Target, the urease accessory protein UreF from Pseudomonadota (possibly one domain of it): MDNRFLGILGAFQHADSFFPSGATSMSGGLEALAADGLVIAGKDVESFLTGQLRCRWAPFERPGLVFAIRHFSDSAALAEVDCQIHAQSLAAEGRDGSVRTGRALLRVHADMKTDGAADYQKLIKAGIARGHNSVVQGLVWGKLGITENIGELASAHAFSVGLLGASIRLGLVGHTEAQSILTRVHEVILTSTGQPCLPVDNISSFSPQQEIGLMRHEKFSSRLFFN

Starting design, an 84-residue minibinder: SSRQERLKKKAERLLKDYQIYAKEVLEIIAQMPESKKLRNLKKYLRDYDEKIEKYKKEKDYETLINVLASGIQDALNFQYLLNQ

Predicted structure:
Amino acid sequence: MDNRFLGILGAFQHADSFFPSGATSMSGGLEALAADGLVIAGKDVESFLTGQLRCRWAPFERPGLVFAIRHFSDSAALAEVDCQIHAQSLAAEGRDGSVRTGRALLRVHADMKTDGAADYQKLIKAGIARGHNSVVQGLVWGKLGITENIGELASAHAFSVGLLGASIRLGLVGHTEAQSILTRVHEVILTSTGQPCLPVDNISSFSPQQEIGLMRHEKFSSRLFFN
Amino acid sequence: SSRQERLKKKAERLLKDYQIYAKEVLEIIAQMPESKKLRNLKKYLRDYDEKIEKYKKEKDYETLINVLASGIQDALNFQYLLNQ
């Protein structure tokens, strides 16, 4: 059996709506922004998701995932990075949501008897690990043979689907519009994964000045050529 | 300690970035008609300013870094939302 295809099937399984997903942990504060009238329609949802992919997923979620895929057999290293991510995470809301999503994923895999899942649960219960989503994803996906490149795409996709699912439940978009948004952000995902991945040690040194420059360039160019 | 000095330097760098991005959001808002949406955006930035002031005064650089990271992320999200 080609292990490459097993990893691809595993990625499809985790992308499937049948697979349990965390409805609230990947929203990035969407519910509060919607309540305050800052996100009201599909255009706002798409802009918010784009910002979340470039400024949350790429510099914070991706490094933990990549580390965990590369070291999925070293639970001590995973627990250490898990704690580093916890110390460097955003406000308590985002931190709690990441842990909640990761622990839910880990519970599913422990129930499925995925190798290493129950042992990592023991580390969480002992207070040695936290269960951040990116670390748990990398652990269980690494055990399933999902390669780093496929894992990055699956992670960014799951991040996007989680936020879009929340947007549907909040009444901001319908299902077809959510799929159209998802399709359009594929380019954002590919651009983000085409950039060098930050080491876990450097997550807190993220500088979004480059992302702002790119956004301002796009706006300026549009005004010059498409007024 | 050496660790505290490194955390302080990191917080100072993030504070500079946050102030730039928050200022840019406010400049965009200043060119727009008043609305409930824009008042709420201003409130988000004021709330961050209050938290930043608190943890700077307390010299709690770990918490300050986390607050600044959140504030930078929100300021960038606000620019994306306003740039429609």
């Amino acid at each position: 059996m080609d292990n490459r295809f097993l990893g691809i099937l595993g990625a499809f399984q985790h992308a499937d709506s049948f697979f349990p997903s965390g409805a609230t942990s990947m929203s990035g504060g969407l519910e509060a922004l919607a309540a305050d009238g800052l996100v009201i329609a599909g255009k706002d949802v798409e802009s918010f998701l784009t910002g979340q992919l470039r400024c949350r997923w790429a510099p914070f979620e991706r490094p933990g995932l990549v580390f965990a895929i590369r070291h999925f057999s070293d639970s001590a290293a995973l627990a250490e990075v898990d704690c580093q991510i916890h110390a460097q995470s955003l406000a308590a809301e985002g931190r709690d949501g990441s842990v909640r999503t990761g622990r839910a994923l880990l519970r599913v895999h422990a129930d499925m008897k995925t190798d290493g899942a129950a042992d990592y649960q023991k580390l969480i219960k002992a207070g040695i690990a936290r269960g951040h989503n990116s670390v748990v994803q990398g652990l269980v996906w690494g055990k399933l043979g999902i390669t780093e490149n496929i894992g990055e795409l699956a992670s960014a996709h799951a991040f996007s689907v989680g936020l879009l699912g929340a947007s549907i439940r909040l009444g901001l978009v319908g299902h077809t519009e959510a799929q159209s948004i998802l399709t359009r952000v594929h380019e954002v995902i590919l651009t983000s994964t085409g950039q060098p991945c930050l080491p876990v040690d450097n997550i807190s040194s993220f500088s979004p000045q480059q992302e702002i420059g790119l956004m301002r360039h796009e706006k300026f160019s549009s005004r010059l050529f498409f007024n | 300690s050496s660790r505290q000095e490194r955390l302080k330097k990191k917080a100072e760098r993030l504070l500079k970035d946050y102030q730039i991005y928050a200022k840019e959001v406010l400049e965009i808002i200043a060119q727009m008609p008043e609305s409930k949406k824009l008042r709420n955006l201003k409130k988000y930035l004021r709330d961050y300013d209050e938290k930043i002031e608190k943890y700077k005064k307390e010299k709690d650089y770990e918490t300050l870094i986390n607050v600044l990271a959140s504030g930078i992320q929100d300021a960038l999200n606000f620019q994306y939302l306003l740039n429609q």

The site on UreF is built from helices and neighbouring loops. Binder helix 3 lies along target Phe48, Gly51, Cys55 and Met215, helix 1 meets target Pro208, Gln209 and Ile212, and helix 2 covers target Asp36 and Leu38. All structures and effects described here come from computation, and none has been measured. Each mutant is compared with the reference, the best design so far, which at first is the starting design.

## Mutant 1: D17S+I20M

D17S+I20M is predicted to leave binding about the same. In the reference, binder Asp17 hydrogen-bonds to target Gln209, which binder Ile20 only grazes. The mutant cannot be placed reliably on the target, so what the new side chains do is unknown. Neither substitution is kept.

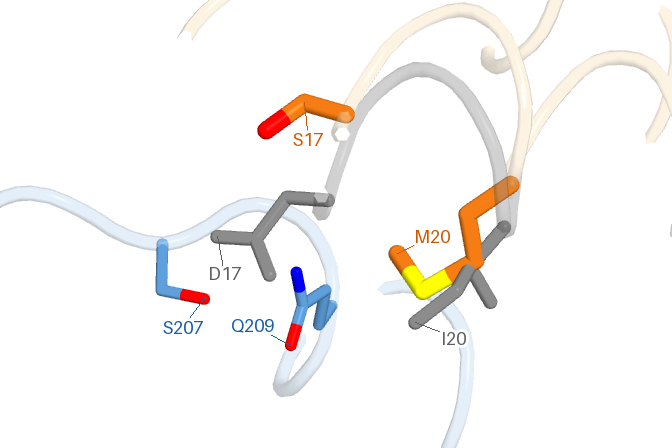
D17S+I20M beside target Ser207 and Gln209, with old side chains in gray, new ones in orange and target residues in blue. Only one of the repeated predictions is pictured each time, with dashes for its possible hydrogen bonds; some don't hold up in repeat predictions, and the text doesn't count them.

## Mutant 2: Y21A

The Y21A mutant is predicted to bind far more tightly. Tyr21 of binder helix 1 rests against target Pro208, Gln209 and Ile212 and hydrogen-bonds to the Gln209 backbone, whereas alanine hardly reaches Ile212. Nearby contacts shift: binder Asp17 now meets target Pro208, binder Glu24 meets Ile212, and binder Leu76 trades Ile212 for Phe206. The bulky ring may have kept the helix from settling against the target. This mutant becomes the reference.

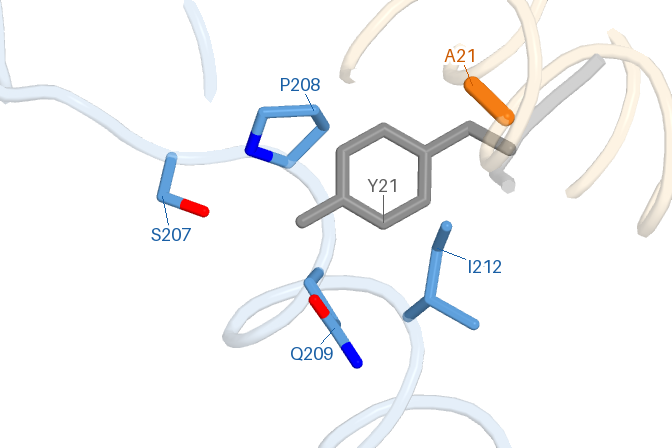
Y21A with target Ser207, Pro208, Gln209 and Ile212.

## Mutant 3: N66K+Q84D

N66K+Q84D is expected to reduce affinity and is set aside. On binder helix 3, Asn66 touches target Ala91, but lysine finds no stable partner. At the binder's C-terminus, Asp84 still reaches target Lys43 and Ser47 but loses the hydrogen bond to Asp44. Charge repulsion is plausible at both places, from target Arg95 and Asp44 respectively, though the two effects cannot be separated.

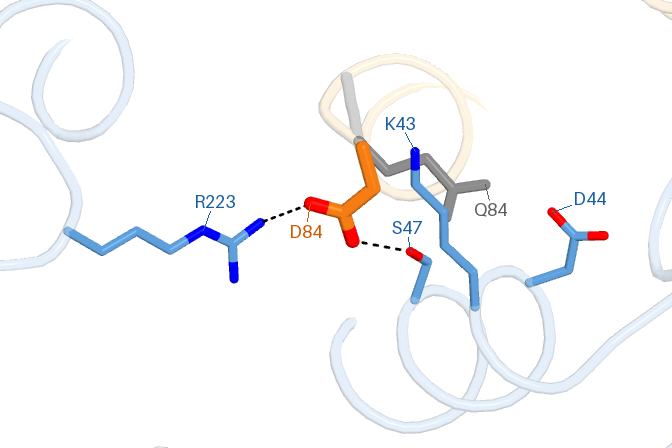
Q84D among target Lys43, Asp44, Ser47 and Arg223.

## Mutant 4: L76F+F78D

With L76F+F78D, the design is predicted to bind far more weakly. On helix 3 of the reference, Leu76 sits against target Cys55, Phe206 and Pro208, and Phe78 brushes target Leu33 and Leu38. The mutant has no trustworthy bound structure, so crowding at position 76 and a charge beside the target leucines are only possible explanations. The reference stands.

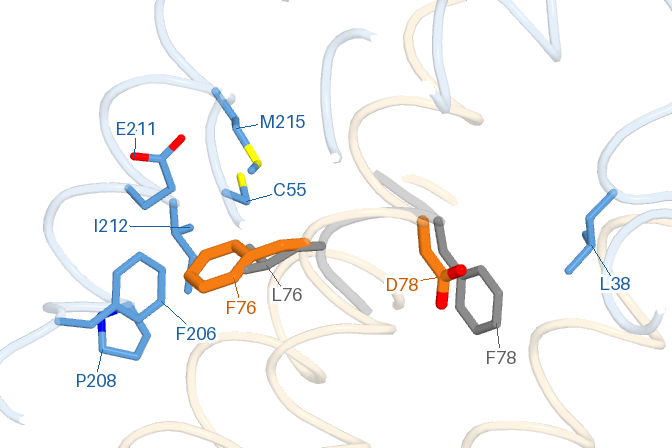
L76F+F78D with target residues including Leu38, Cys55, Phe206 and Pro208.

## Mutant 5: L41F+Y80N

L41F+Y80N is predicted to impair binding and is not kept. Binder residue 41, on helix 2, contacts target Leu38 either way. Binder Tyr80, on helix 3, lies across target Thr50, Gly51, Arg54 and Met215 and hydrogen-bonds to Arg54 and Glu211. Asparagine retains only Met215 and adds a bond to the target Ser47 backbone. Losing the tyrosine is the likelier cause, but this pair does not isolate it.

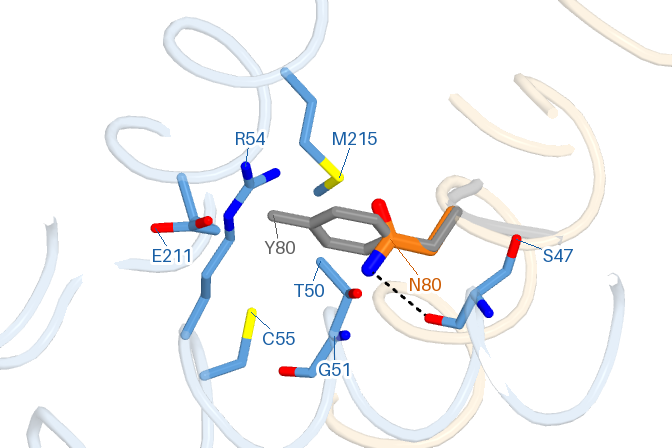
Y80N with target Ser47, Arg54, Glu211, Met215 and their neighbours.

## Mutant 6: N66E+Q79A

For N66E+Q79A, the expected affinity is essentially unchanged. Binder Glu66 leaves target Ala91 for Ala92, hydrogen-bonding to its backbone, and forms a salt bridge with target Arg95. Further along helix 3, Ala79 touches target Met215 as glutamine does. Binder Gln73 loses its bond to the target Cys55 backbone, so gains and losses may cancel. The reference is retained.

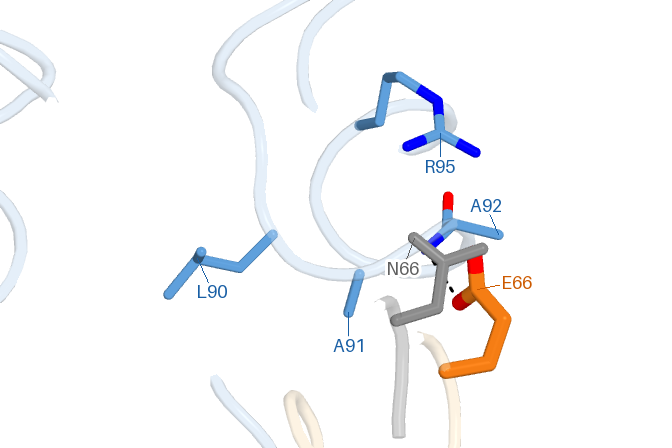
N66E beside target Leu90, Ala91, Ala92 and Arg95.

## Mutant 7: N66E+Q79L

N66E+Q79L is predicted to improve binding. Binder Glu66 again pairs with target Arg95 and touches Ala92, while binder Leu79 reaches target Ile212 as well as Met215. This mutant differs from the previous one only at position 79, so leucine is favored over alanine, probably because it covers more of this hydrophobic patch. Both substitutions join Y21A in the reference.

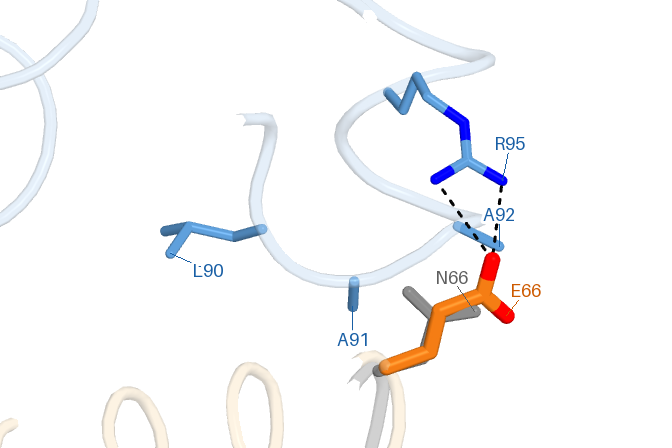
N66E facing target Arg95 and the stretch from Leu90 to Ala92.

## Mutant 8: Q73N+N83Q

The Q73N+N83Q mutant is predicted to bind more weakly and is dropped. Shortening Gln73 on binder helix 3 replaces a hydrogen bond to the target Cys55 backbone with one to Gln52. In the binder's tail, Asn83 skims target Lys219, whereas Gln83 leans on Met215. Contacts are exchanged at both positions, and they do not clearly explain the decline.

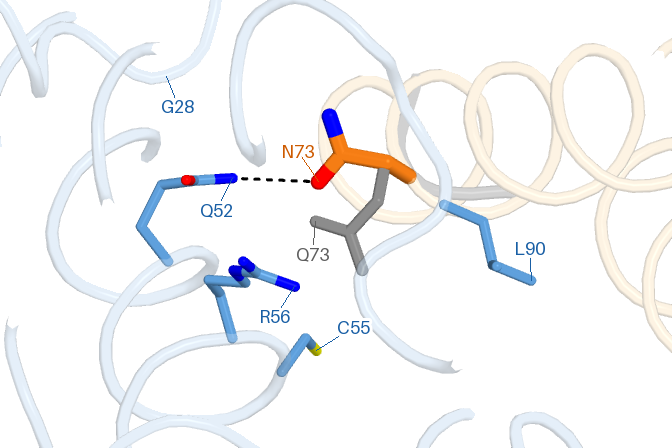
Q73N with target Gly28, Gln52, Cys55, Arg56 and Leu90.

## Mutant 9: Y80Q

Y80Q is expected to reduce affinity sharply. Binder Gln80 keeps target Thr50, Gly51 and the hydrogen bond to Arg54, and adds Ser47. It gives up the packing against Arg54 and Met215 and the bond to Glu211. As a single substitution, it shows that Tyr80 matters, presumably because the ring supplies a broad surface while holding its hydroxyl within reach of both charged residues. Tyrosine stays.

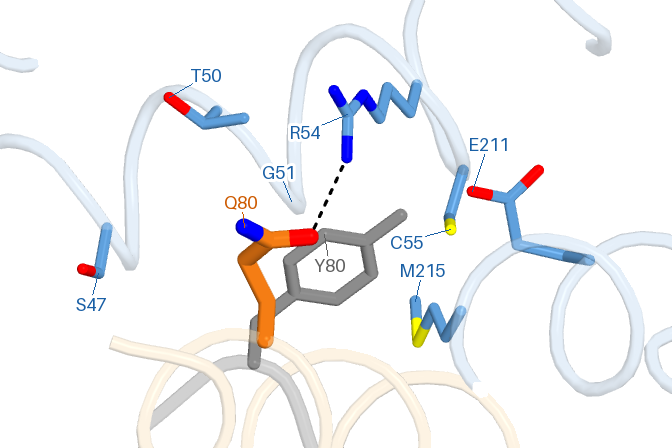
Y80Q with target residues including Thr50, Gly51, Arg54, Glu211 and Met215.

## Mutant 10: N40T+L41I

N40T+L41I is expected to enhance affinity. On binder helix 2, Asn40 hydrogen-bonds to the target Asp36 backbone, while Thr40 rests on target Leu38 instead. Binder Ile41 preserves its position's contact with Leu38, and binder Lys37 joins in. Farther away, binder Glu27 gains a salt bridge to target Arg216, although some hydrophobic contacts elsewhere lapse. A closer fit around Leu38 may explain the gain, which belongs to the pair. Both enter the reference.

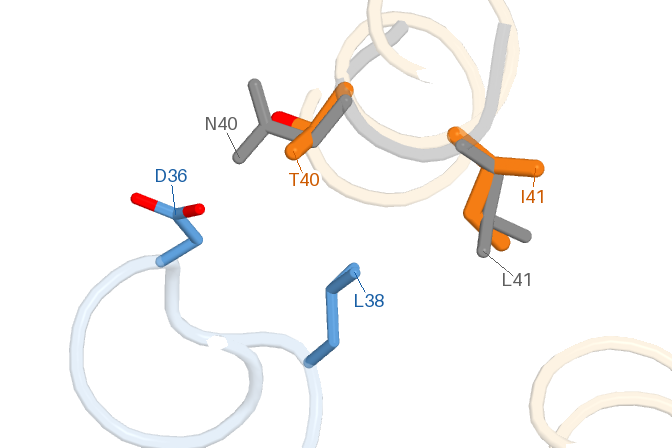
N40T+L41I next to target Asp36 and Leu38.

## Mutant 11: I41R+Q73L

I41R+Q73L is predicted to impair binding severely. Binder Arg41 still touches target Leu38. Binder Gln73, which in the current reference hydrogen-bonds to the target Gly28 backbone, becomes a leucine that only grazes Cys55. Binder Asn77 also loses its bond to Gly28, and binder Glu27 its salt bridge. The lost polar contacts, a charge beside Leu38, or both could be responsible. Neither substitution is carried forward.

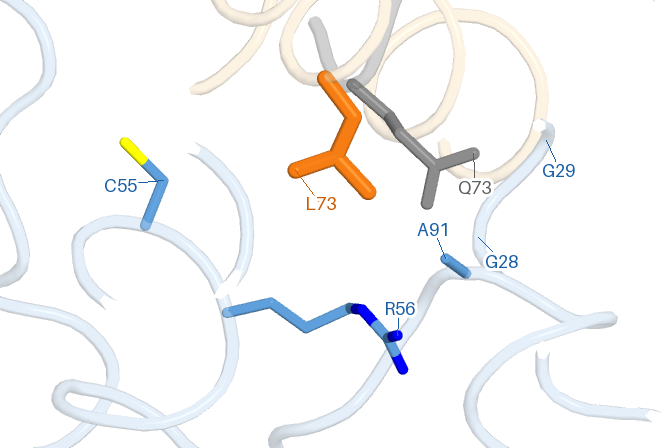
Q73L with target Gly28, Gly29, Cys55, Arg56 and Ala91.

## Mutant 12: D17N+L79F

D17N+L79F makes little difference to predicted binding. Binder Asn17 touches target Pro208 as aspartate does, and binder Phe79 covers target Ile212 and Met215 as leucine does. The patch seems to accept a larger hydrophobic side chain without rewarding it. The reference does not change.

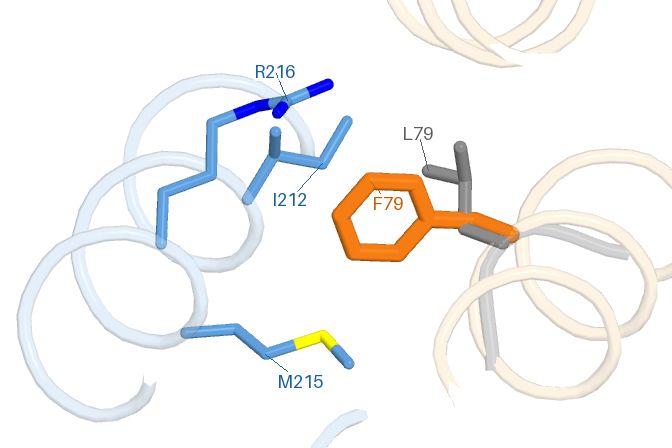
L79F against target Ile212, Met215 and Arg216.

## Mutant 13: Q73D

The Q73D mutant is predicted to bind about as tightly as the reference. Binder Asp73 forms a salt bridge with target Arg56, while binder positions 73 and 77 both lose their bonds to the target Gly28 backbone. The new charge pair may compensate, suggesting that more than one polar arrangement works here. Gln73 is retained.

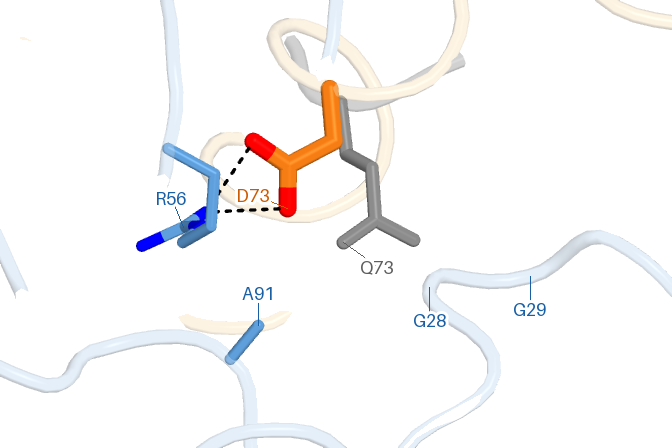
Q73D near target Gly28, Gly29, Arg56 and Ala91.

## Mutant 14: L14N+Y80L

With L14N+Y80L, the design is predicted to bind much more weakly. On binder helix 1, Leu14 touches target Ser89, whereas asparagine makes no lasting contact. Binder Leu80 meets target Ser47, Gly51 and Met215 but cannot hydrogen-bond to Arg54 or Glu211. This fits the other Tyr80 replacements and suggests that hydrophobicity alone is insufficient, though L14N may share the blame. The pair is discarded.

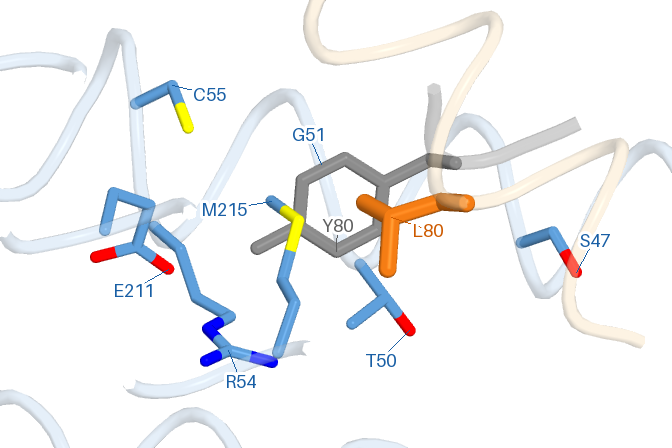
Y80L amid target residues including Ser47, Gly51, Arg54, Glu211 and Met215.

## Mutant 15: I20V+N77T

I20V+N77T is expected to have no appreciable effect on affinity. Binder Val20 maintains the contact with target Gln209. On binder helix 3, Thr77 keeps target Phe48 but loses Leu33 and the hydrogen bonds to Gln52 and the Gly28 backbone. The contacts do not explain why these losses cost so little. The reference remains as it is.

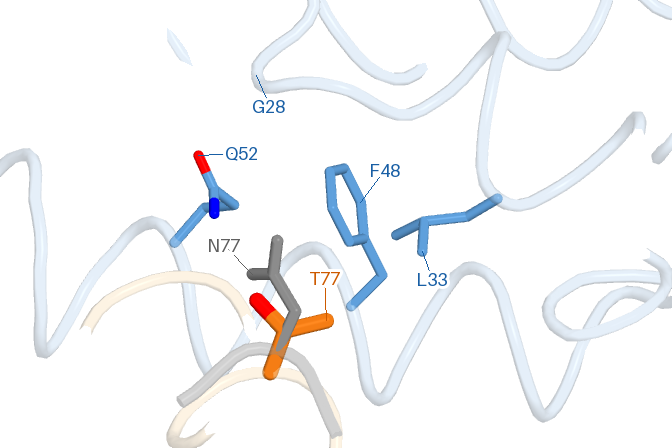
N77T with target Gly28, Leu33, Phe48 and Gln52.

## Best design and site preferences

Mutant 10 ranks highest overall. It carries Y21A+N40T+L41I+N66E+Q79L, has a confidently modelled interface, and is predicted to bind far more tightly than the starting design.

Final sequence: SSRQERLKKKAERLLKDYQIAAKEVLEIIAQMPESKKLRTIKKYLRDYDEKIEKYKKEKDYETLIEVLASGIQDALNFLYLLNQ

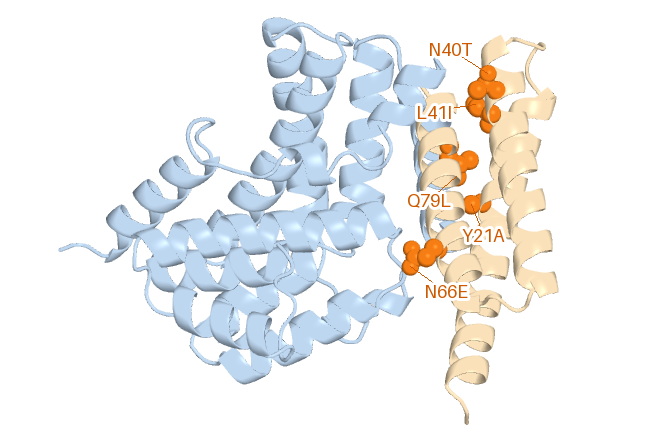
The whole final complex, with the target in pale blue, the binder in pale orange and side chains that differ from the start as orange spheres.

The predictions favor a binder anchored by helix 3, with tyrosine at position 80 to cover target Gly51 and Met215 and bond to Arg54 and Glu211. Beside it, binder position 79 suits a sizeable hydrophobic residue, leucine or phenylalanine, over target Ile212 and Met215. Binder position 73 accepts glutamine or aspartate, and glutamate at 66 complements target Arg95, though its separate benefit is unproven. On the other helices, the predictions favor a small alanine at position 21 and the Thr40 and Ile41 pair against target Leu38.

The clearest things to avoid are a bulky tyrosine at binder position 21 and the loss of Tyr80. From paired substitutions only, the predictions also disfavor like charges near target Arg95 and Asp44, asparagine or leucine at binder position 73, and phenylalanine at 76 together with aspartate at 78.